Student: A phenylalanine lies amid the strands of this site, with a binder helix resting across it. The target is a DNA-directed RNA polymerase subunit from Dothideomycetes, or possibly one domain of it.

Its sequence is: MFFLKELEKTLQLHPSYFGPLIRQHIHRELLTKEEGSSTGKYIIVCILDTFDISDGVVVPGSGAAEYTVHYKAIVWRPYKNEVVDGVVTSVVQGGFFVDCGSLQGFVSKSMIPNEIQFDANATPPQWTDNGEQVIEKGTSVRVKIKGLRSEVDRMYAICTMKEDYLGPLQT

The starting minibinder, 82 residues long, is: SLFTDEQMKLMLLAFVLLYKDDPEFEAKAEQAVRDIGSEADPRAMLRVGKMVLEEYAGDNPKFGELLRIMIAYARELIAENN

In silico complex, binder last:
């Protein structure tokens, strides 16, 4: 689910950035650190506005300045049964891992259609039906979220491809 | 190991999610642990098993069942190599 959220972030900037362009540097630093990141509950997709930047506070000993930045962003909160596309990052005997845009997913072998089998002898290792379907590192796949686990600063998805219209995407 | 500690953790979380209500949970857990052991360092299995048990034991008692099996198997593998 995508929605608008008001967020805040505390940033430190090196003294080399002090000057009339400080707000541009703060904005750039915010984008670098926050866009695409996961907070364990949602993924920050796109930062729209920065609308309140604190006065800088010099960090004793370092000379860096600390700023609290308030901003609006479009965020994605993944839900059970959502269909997502991802890229296979690793293949093992127990299934395969997929990157779904800062959401780490796993498809267990029990969630792979039976005609697709693990081939440990392939280089690299792969899941294949020895025909048109090959799942290896780098393969684009469409999967459905069966479960989510949230931690402090990350989310995991347990996924399936064992339904119609799921699996390797045509290239 | 063919996978990282984080990946092993995710495989264990997936197993409990998928099989927690399965009447053959223990037998399937033994097989899953052996499959992990074929691709992972037994010392990593101990480290991850203890960590996930500590983090998730309160979430579902099936974590306790799975991870006791994994920890015991990892200890067997370590003992065989000494």
């Amino acid at each position: 689910m995508f929605f608008l959220k008001e967020l805040e972030k505390t940033l430190q900037l090196h003294p080399s950035y002090f000057g009339p362009l400080i707000r541009q540097h703060i904005h750039r630093e915010l984008l670098t650190k926050e866009e695409g990141s996961s907070t364990g509950k949602y993924i920050i997709v796109c930062i729209l506005d920065t609308f309140d930047i604190s006065d800088g506070v010099v960090v004793p000993g370092s000379g860096a300045a600390e700023y609290t930045v308030h901003y609006k962003a479009i965020v994605w909160r993944p839900y059970k049964n959502e269909v997502v596309d991802g890229v296979v990052t690793s293949v093992v005997q127990g299934g395969f891992f997929v990157d779904c845009g800062s959401l780490q997913g796993f498809v267990s072998k029990s969630m792979i259609p039976n005609e697709i089998q693990f081939d440990a002898n392939a280089t690299p290792p792969q899941w294949t039906d020895n025909g048109e379907q090959v799942i290896e590192k780098g393969t684009s796949v469409r999967v459905k979220i069966k479960g989510l686990r949230s931690e402090v600063d990350r989310m995991y998805a347990i996924c399936t491809m064992k339904e119609d219209y799921l699996g390797p995407l045509q290239t | 190991s063919l996978f990282t500690d984080e990946q092993m953790k995710l495989m264990l979380l997936a197993f409990v999610l998928l099989y927690k209500d399965d009447p053959e949970f223990e037998a399937k857990a033994e097989q899953a642990v052996r499959d992990i052991g074929s691709e992972a360092d037994p010392r990593a299995m101990l480290r991850v098993g203890k960590m996930v048990l500590e983090e998730y034991a309160g979430d579902n008692p099936k974590f306790g069942e799975l991870l006791r099996i994994m920890i015991a198997y990892a200890r067997e593998l370590i003992a065989e190599n000494n």

How do they meet?

Tutor: That residue is the target's F106, which forms a hydrophobic patch with V92, F97 and I158. Binder helix 1 covers the patch, helix 2 reaches target Q93 and K109, and helix 3 lies near target E151. Every structure and outcome here is a computed prediction, not a measurement.

Student: In helix 2, binder D35 forms a hydrogen bond with target Q93 and a salt bridge with K109. What is D35N predicted to do to binding?

Tutor: It weakens predicted binding, so the starting design remains our baseline, the best design so far. N35 keeps the hydrogen bond and rests against target Q93, but loses the salt bridge. The two side chains are similar in size, which points to the charge.

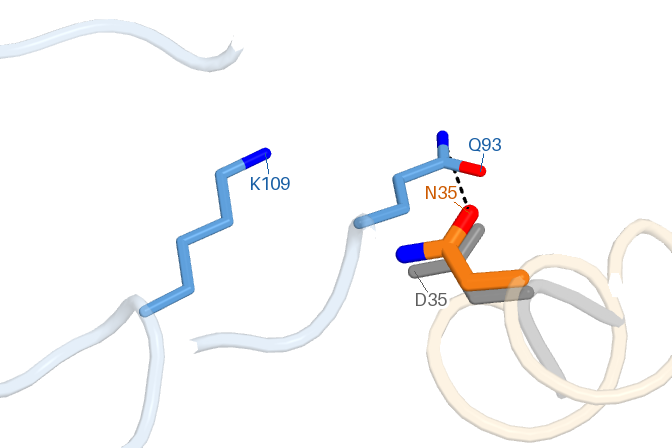
Binder mutation D35N near target Q93 and K109, with the old side chain gray, the new one orange and target residues blue. Throughout, dashed lines are the polar contacts of just the one model drawn; the text follows the consensus of the predictions, so the two can differ.

Student: Binder L2, in a loop, grazes target S90 and V92, while M11 in helix 1 lies on target V92, F97 and F106. Does L2S/M11A enhance predicted affinity?

Tutor: No, it is predicted to fall sharply, and the mutant cannot be placed reliably. Alanine probably leaves a gap over the hydrophobic patch, though L2S may share the blame.

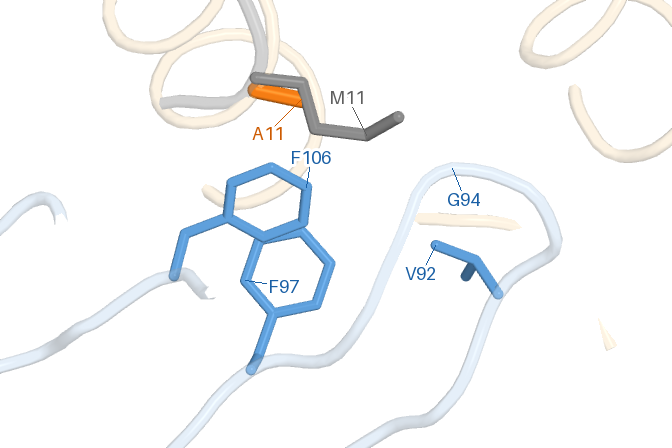
Binder mutation M11A with target V92, G94, F97 and F106.

Student: Binder D59 in helix 3 has no lasting contact with the target. Would D59P make a better or a worse binder?

Tutor: A far worse one, by prediction, with no dependable binding arrangement. Proline lacks a backbone amide hydrogen and restricts the chain, so it may distort the helix even where there is no contact to lose.

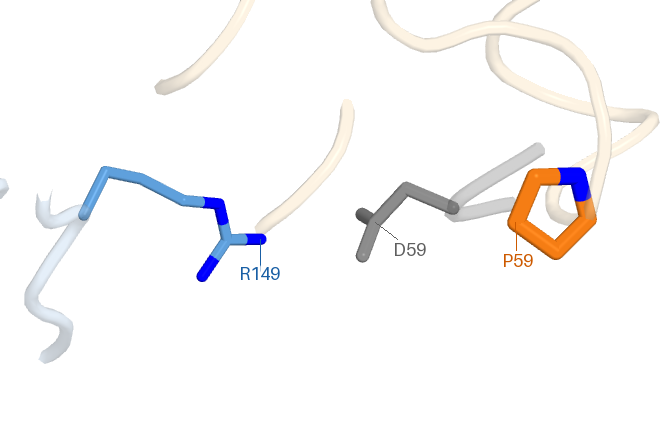
Binder mutation D59P, overlaid on the baseline's pose, with target R149.

Student: Binder L17 in helix 1 rests on target I158. What is the expected outcome of L17G?

Tutor: Probably much diminished binding, and the complex becomes uncertain. Glycine removes the side chain and makes a helix more flexible, and either could be responsible.

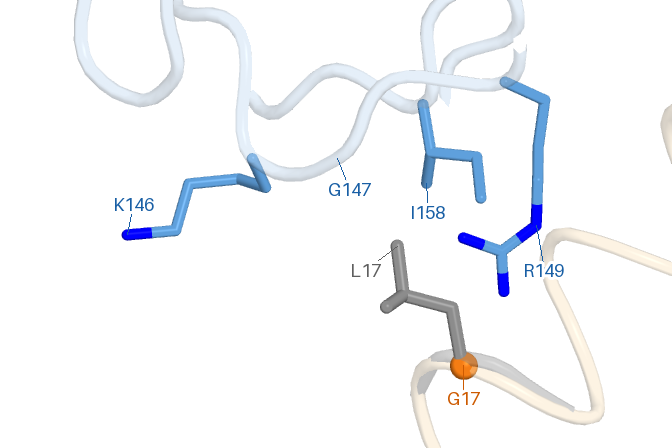
Binder mutation L17G with target K146, G147, R149 and I158.

Student: Back at binder D59, which lacks a steady partner, what does D59E do?

Tutor: It strengthens predicted binding and becomes the baseline. E59 forms a salt bridge with target R149. The charge is unchanged, so the extra methylene probably supplies the reach that aspartate lacks.

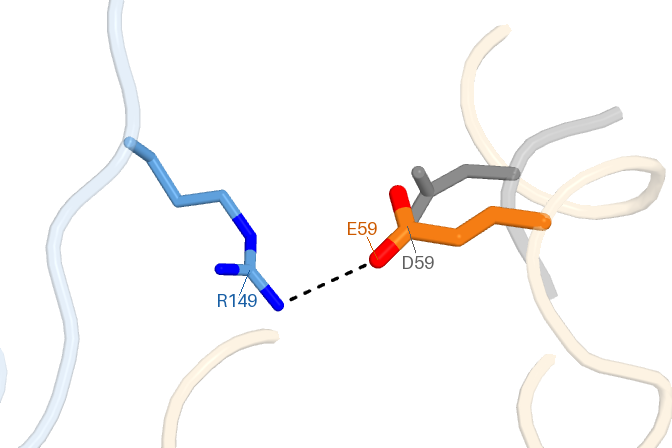
Binder mutation D59E with target R149.

Student: The binder's loop residue F3 leans on target V92. Does F3P show enhanced affinity over this baseline?

Tutor: No, predicted affinity is diminished. P3 makes no stable contact, and binder D35 stops packing against target Q93. Proline probably offers too little reach to cover the valine, and may also reshape the loop.

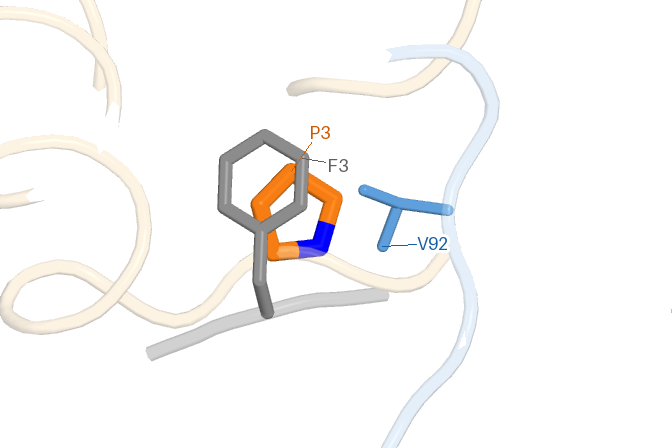
Binder mutation F3P with target V92.

Student: In the baseline, binder D35 touches and hydrogen-bonds to target Q93 and pairs with K109. Is the D35E mutant a better or a worse binder?

Tutor: A better one in the prediction, so D35E joins D59E in the baseline. E35 keeps the salt bridge and the packing but gives up the hydrogen bond. A longer acid might meet the lysine more comfortably, although the contacts alone don't explain the gain.

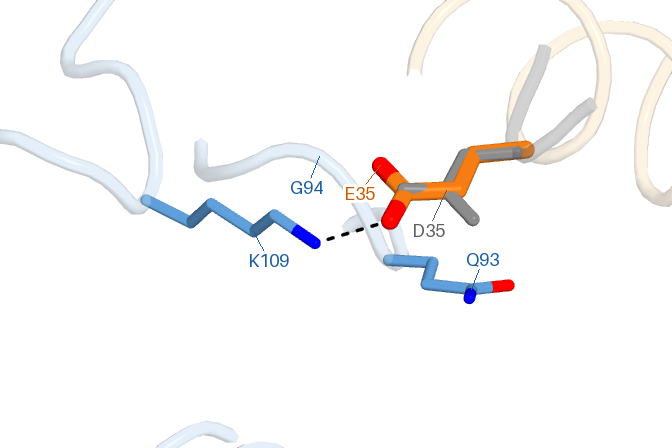
Binder mutation D35E with target Q93, G94 and K109.

Student: Binder Q7 in helix 1 now hydrogen-bonds to target S90 and lies against F97. What should I expect from Q7I?

Tutor: Probably a large loss of binding, with no trustworthy placement on the target. Isoleucine's side chain cannot make that hydrogen bond, and its branched shape may fit poorly, even beside an aromatic ring.

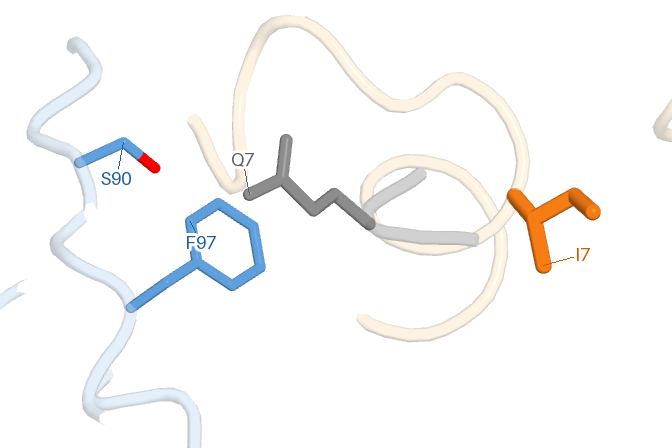
Binder mutation Q7I, overlaid on the baseline's pose, with target S90 and F97.

Student: Binder L17 contacts target I158, and binder E39 in helix 2 touches target Q93 and hydrogen-bonds to its backbone. What does L17K/E39M do?

Tutor: It greatly weakens modelled binding and leaves the pose unresolved. Lysine puts a charge by a hydrophobic residue, and methionine is a poor hydrogen-bond partner. Either might account for the loss.

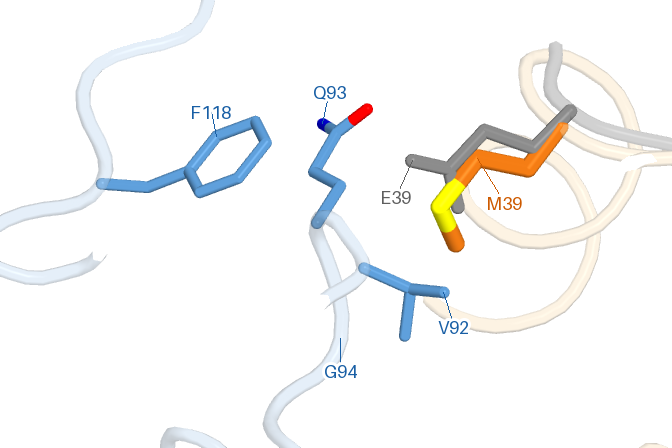
Binder mutation E39M, overlaid on the baseline's pose, with target V92, Q93, G94 and F118.

Student: Take binder E39 alone, with its hold on the target's Q93 backbone. Does E39S enhance affinity?

Tutor: No, computed affinity drops steeply. S39 has no persistent contact, and packing is also lost between binder E6 and target R154, and between binder E35 and target Q93. Serine seems too short to reach the backbone, and losing that anchor may loosen other parts of the interface.

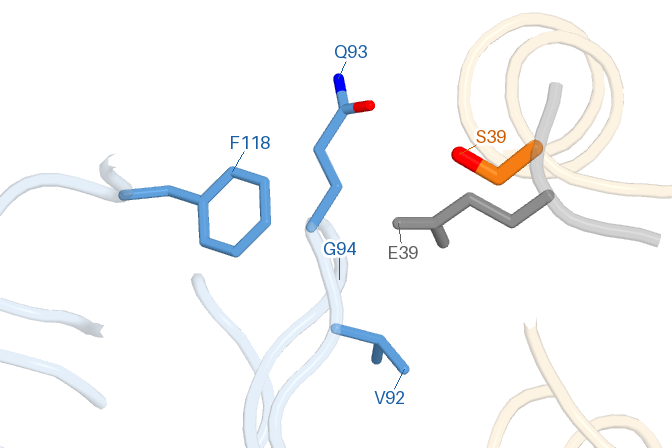
Binder mutation E39S with target V92, Q93, G94 and F118.

Student: Binder F3 sits on target V92, and binder E35 touches target Q93 and pairs with K109. Is F3V/E35R better or worse?

Tutor: It is predicted to be a worse binder. V3 only brushes the valine. R35 still touches the glutamine but brings a positive charge near target K109. Repulsion would agree with the D35N result, though the smaller loop residue may also contribute.

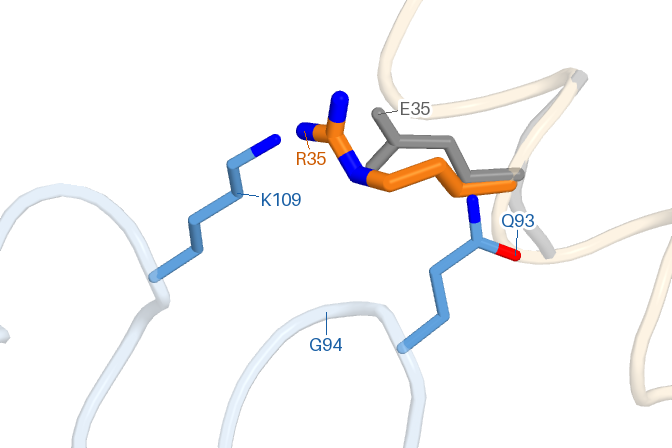
Binder mutation E35R with target Q93, G94 and K109.

Student: In helix 1, binder E6 lies against target R154 and Y156, with a salt bridge to the first and a hydrogen bond to the second. Binder A14 nestles against target F106 and I158. What is expected of E6N/A14D?

Tutor: Probably far weaker binding, and no credible complex emerges. Asparagine cannot sustain the salt bridge, while aspartate would press a charge into the hydrophobic patch. This mutant can't separate those likely costs.

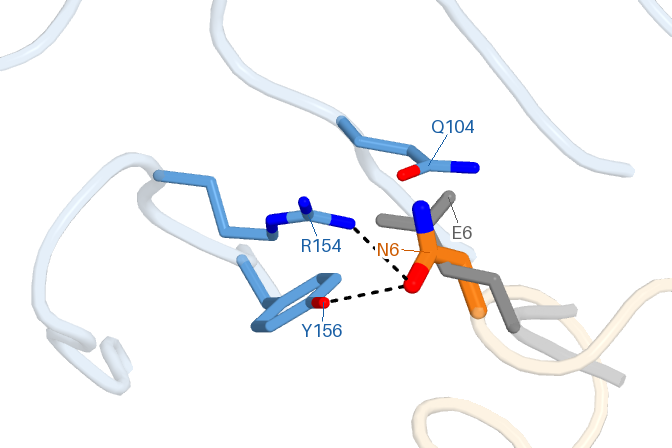
Binder mutation E6N with target Q104, R154 and Y156.

Student: Binder Y56 in helix 3 hydrogen-bonds to target E151. What does Y56Q do to binding?

Tutor: It weakens predicted binding. Q56 bonds to target R149 instead, binder M11 gains contact with target V92, and binder E55 is no longer near the like charge of target E151. Those shifts sound helpful, so the contacts explain little. Perhaps the tyrosine's bond or bulk is worth more.

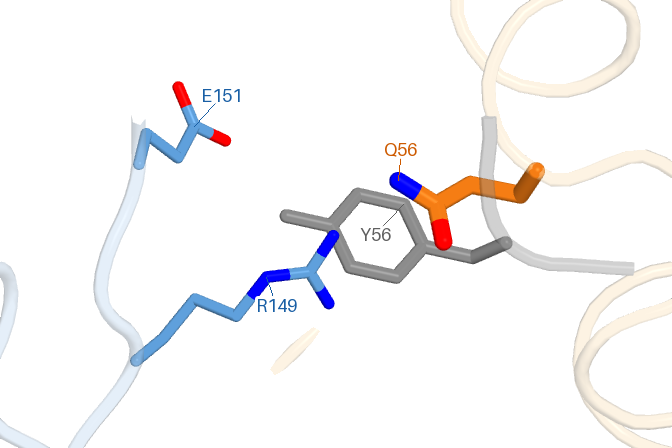
Binder mutation Y56Q with target R149 and E151.

Student: Binder F3 contacts target V92, and binder L13 in helix 1 lies against target R149. Does F3M/L13F show enhanced affinity?

Tutor: Yes, predicted affinity is enhanced, and both mutations enter the baseline. Each residue keeps its partner, while binder M11 picks up target V92 and binder E39 stops packing against target Q93. An aromatic ring may suit arginine's flat charged group, and flexible methionine may settle better on the valine, but neither can be credited alone.

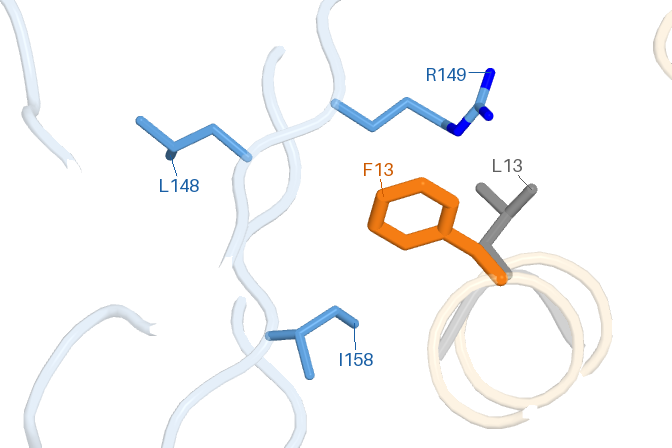
Binder mutation L13F with target L148, R149 and I158.

Student: Binder E39 now touches target V92 and still bonds to the Q93 backbone. Does E39N make a better or a worse binder?

Tutor: A worse one, as modelled. N39 stays against the valine but loses the backbone bond, while binder E35 gains packing against target K109. Like serine, asparagine is polar but probably too short.

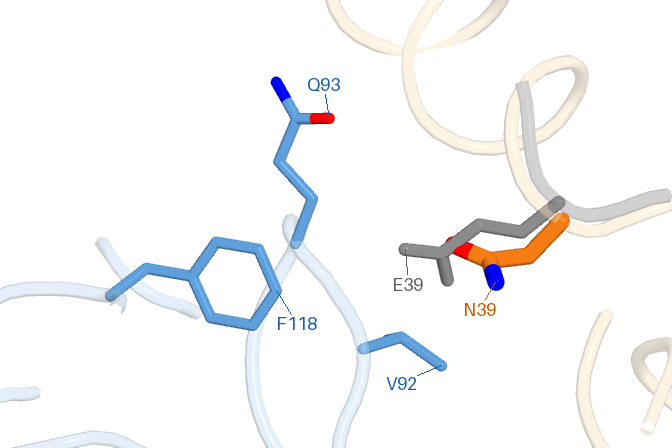
Binder mutation E39N with target V92, Q93 and F118.

Student: Binder E6 pairs with target R154, and binder F13 rests on target R149. What is the expected outcome of E6Y/F13L?

Tutor: Probably greatly diminished binding. Y6 lies against target Q104, R154 and Y156, and L13 against target R149 and Y156. The added contacts apparently fail to make up for losing the salt bridge, the ring at position 13, or both.

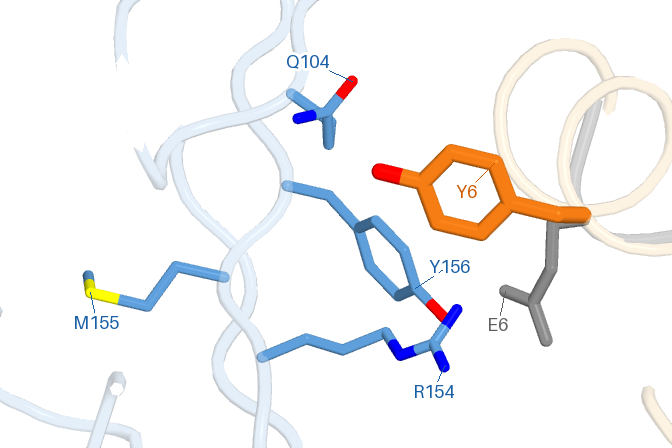
Binder mutation E6Y with target Q104, R154, M155 and Y156.

Student: In helix 1, binder L17 and L18 touch target I158 and M111, respectively. What does L17H/L18E do?

Tutor: Nothing notable; predicted binding holds steady and the baseline stays. H17 still meets target I158, though binder L10 no longer does, and E18 hydrogen-bonds to target S108 and S110. Histidine seems bulky enough to stand in for leucine, and the serine bonds may offset the lost packing.

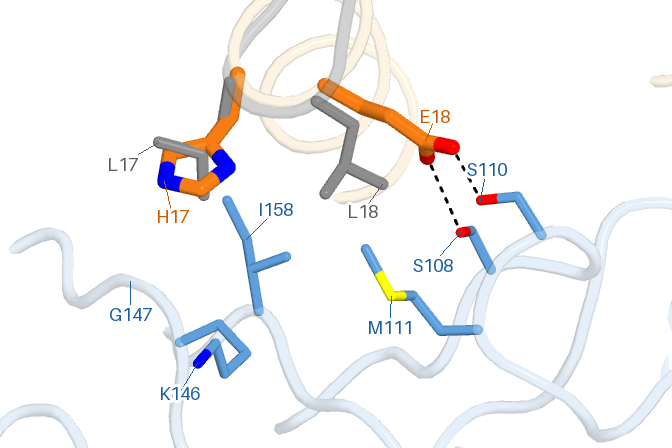
Binder mutations L17H/L18E with target S108, S110, M111 and I158.

Student: Binder L18 rests on target M111, and binder S38 in helix 2 just skims target Q93. Does L18E/S38N enhance affinity?

Tutor: No, computed affinity is comparable, so neither mutation is kept. E18 bonds to target S108 and S110 while still touching M111, and N38 bonds to target Q93. These hydrogen bonds may merely replace ones that the same groups make with water.

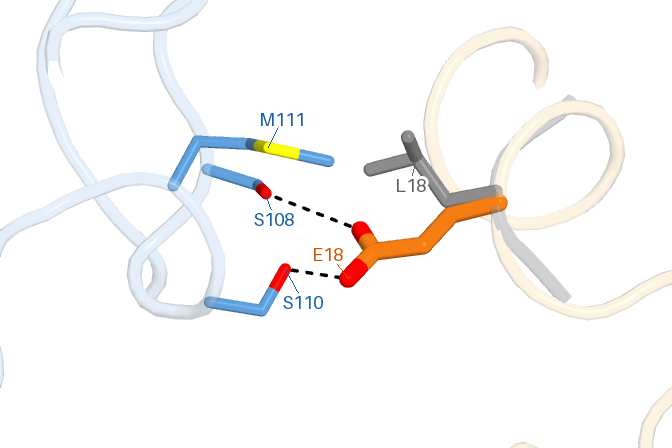
Binder mutation L18E with target S108, S110 and M111.

Student: Which design ranks best overall?

Tutor: The one carrying F3M/L13F/D35E/D59E. It is predicted to bind far better than the start, and its interface is modelled with confidence.

Its sequence is: SLMTDEQMKLMLFAFVLLYKDDPEFEAKAEQAVREIGSEADPRAMLRVGKMVLEEYAGENPKFGELLRIMIAYARELIAENN

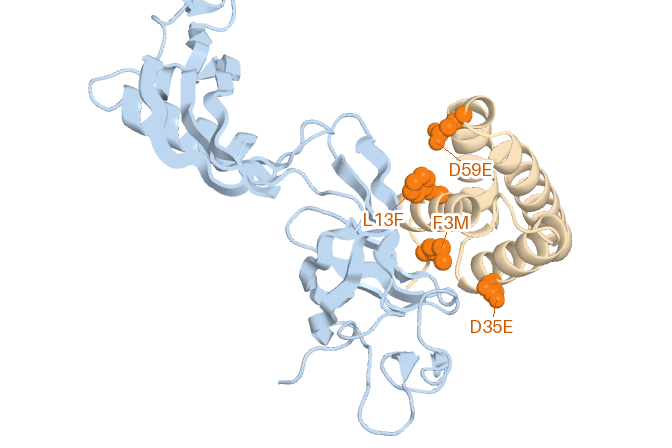
The whole final complex, with the target pale blue, the binder pale orange and side chains that differ from the start as orange spheres.

Student: What does this target want from a binder?

Tutor: The predictions favor a hydrophobic face on helix 1, where binder L10, M11, a small A14 and L17 cover target V92, F97, F106 and I158. They also favor binder M3 and F13, as a pair, against target V92 and R149.

Around that face they favor complementary charges with enough reach: binder glutamates at 35 and 59 for target K109 and R149, and probably at 6 for target R154. Binder K9 pairs with target E151, although, like L10, it is never varied here. The preferred hydrogen-bonding residues are binder Q7 near target S90, binder E39 at the target's Q93 backbone, and binder Y56 at target E151. Binder position 18 appears tolerant, taking leucine or glutamate.

In the binder, the predictions argue against proline at 3 or 59, glycine at 17, isoleucine at 7, shorter side chains at 39 and losing the negative charge at 35. From paired mutations, and so less surely, they also disfavor shrinking M11 or putting aspartate at 14 or lysine at 17, against the target's hydrophobic patch.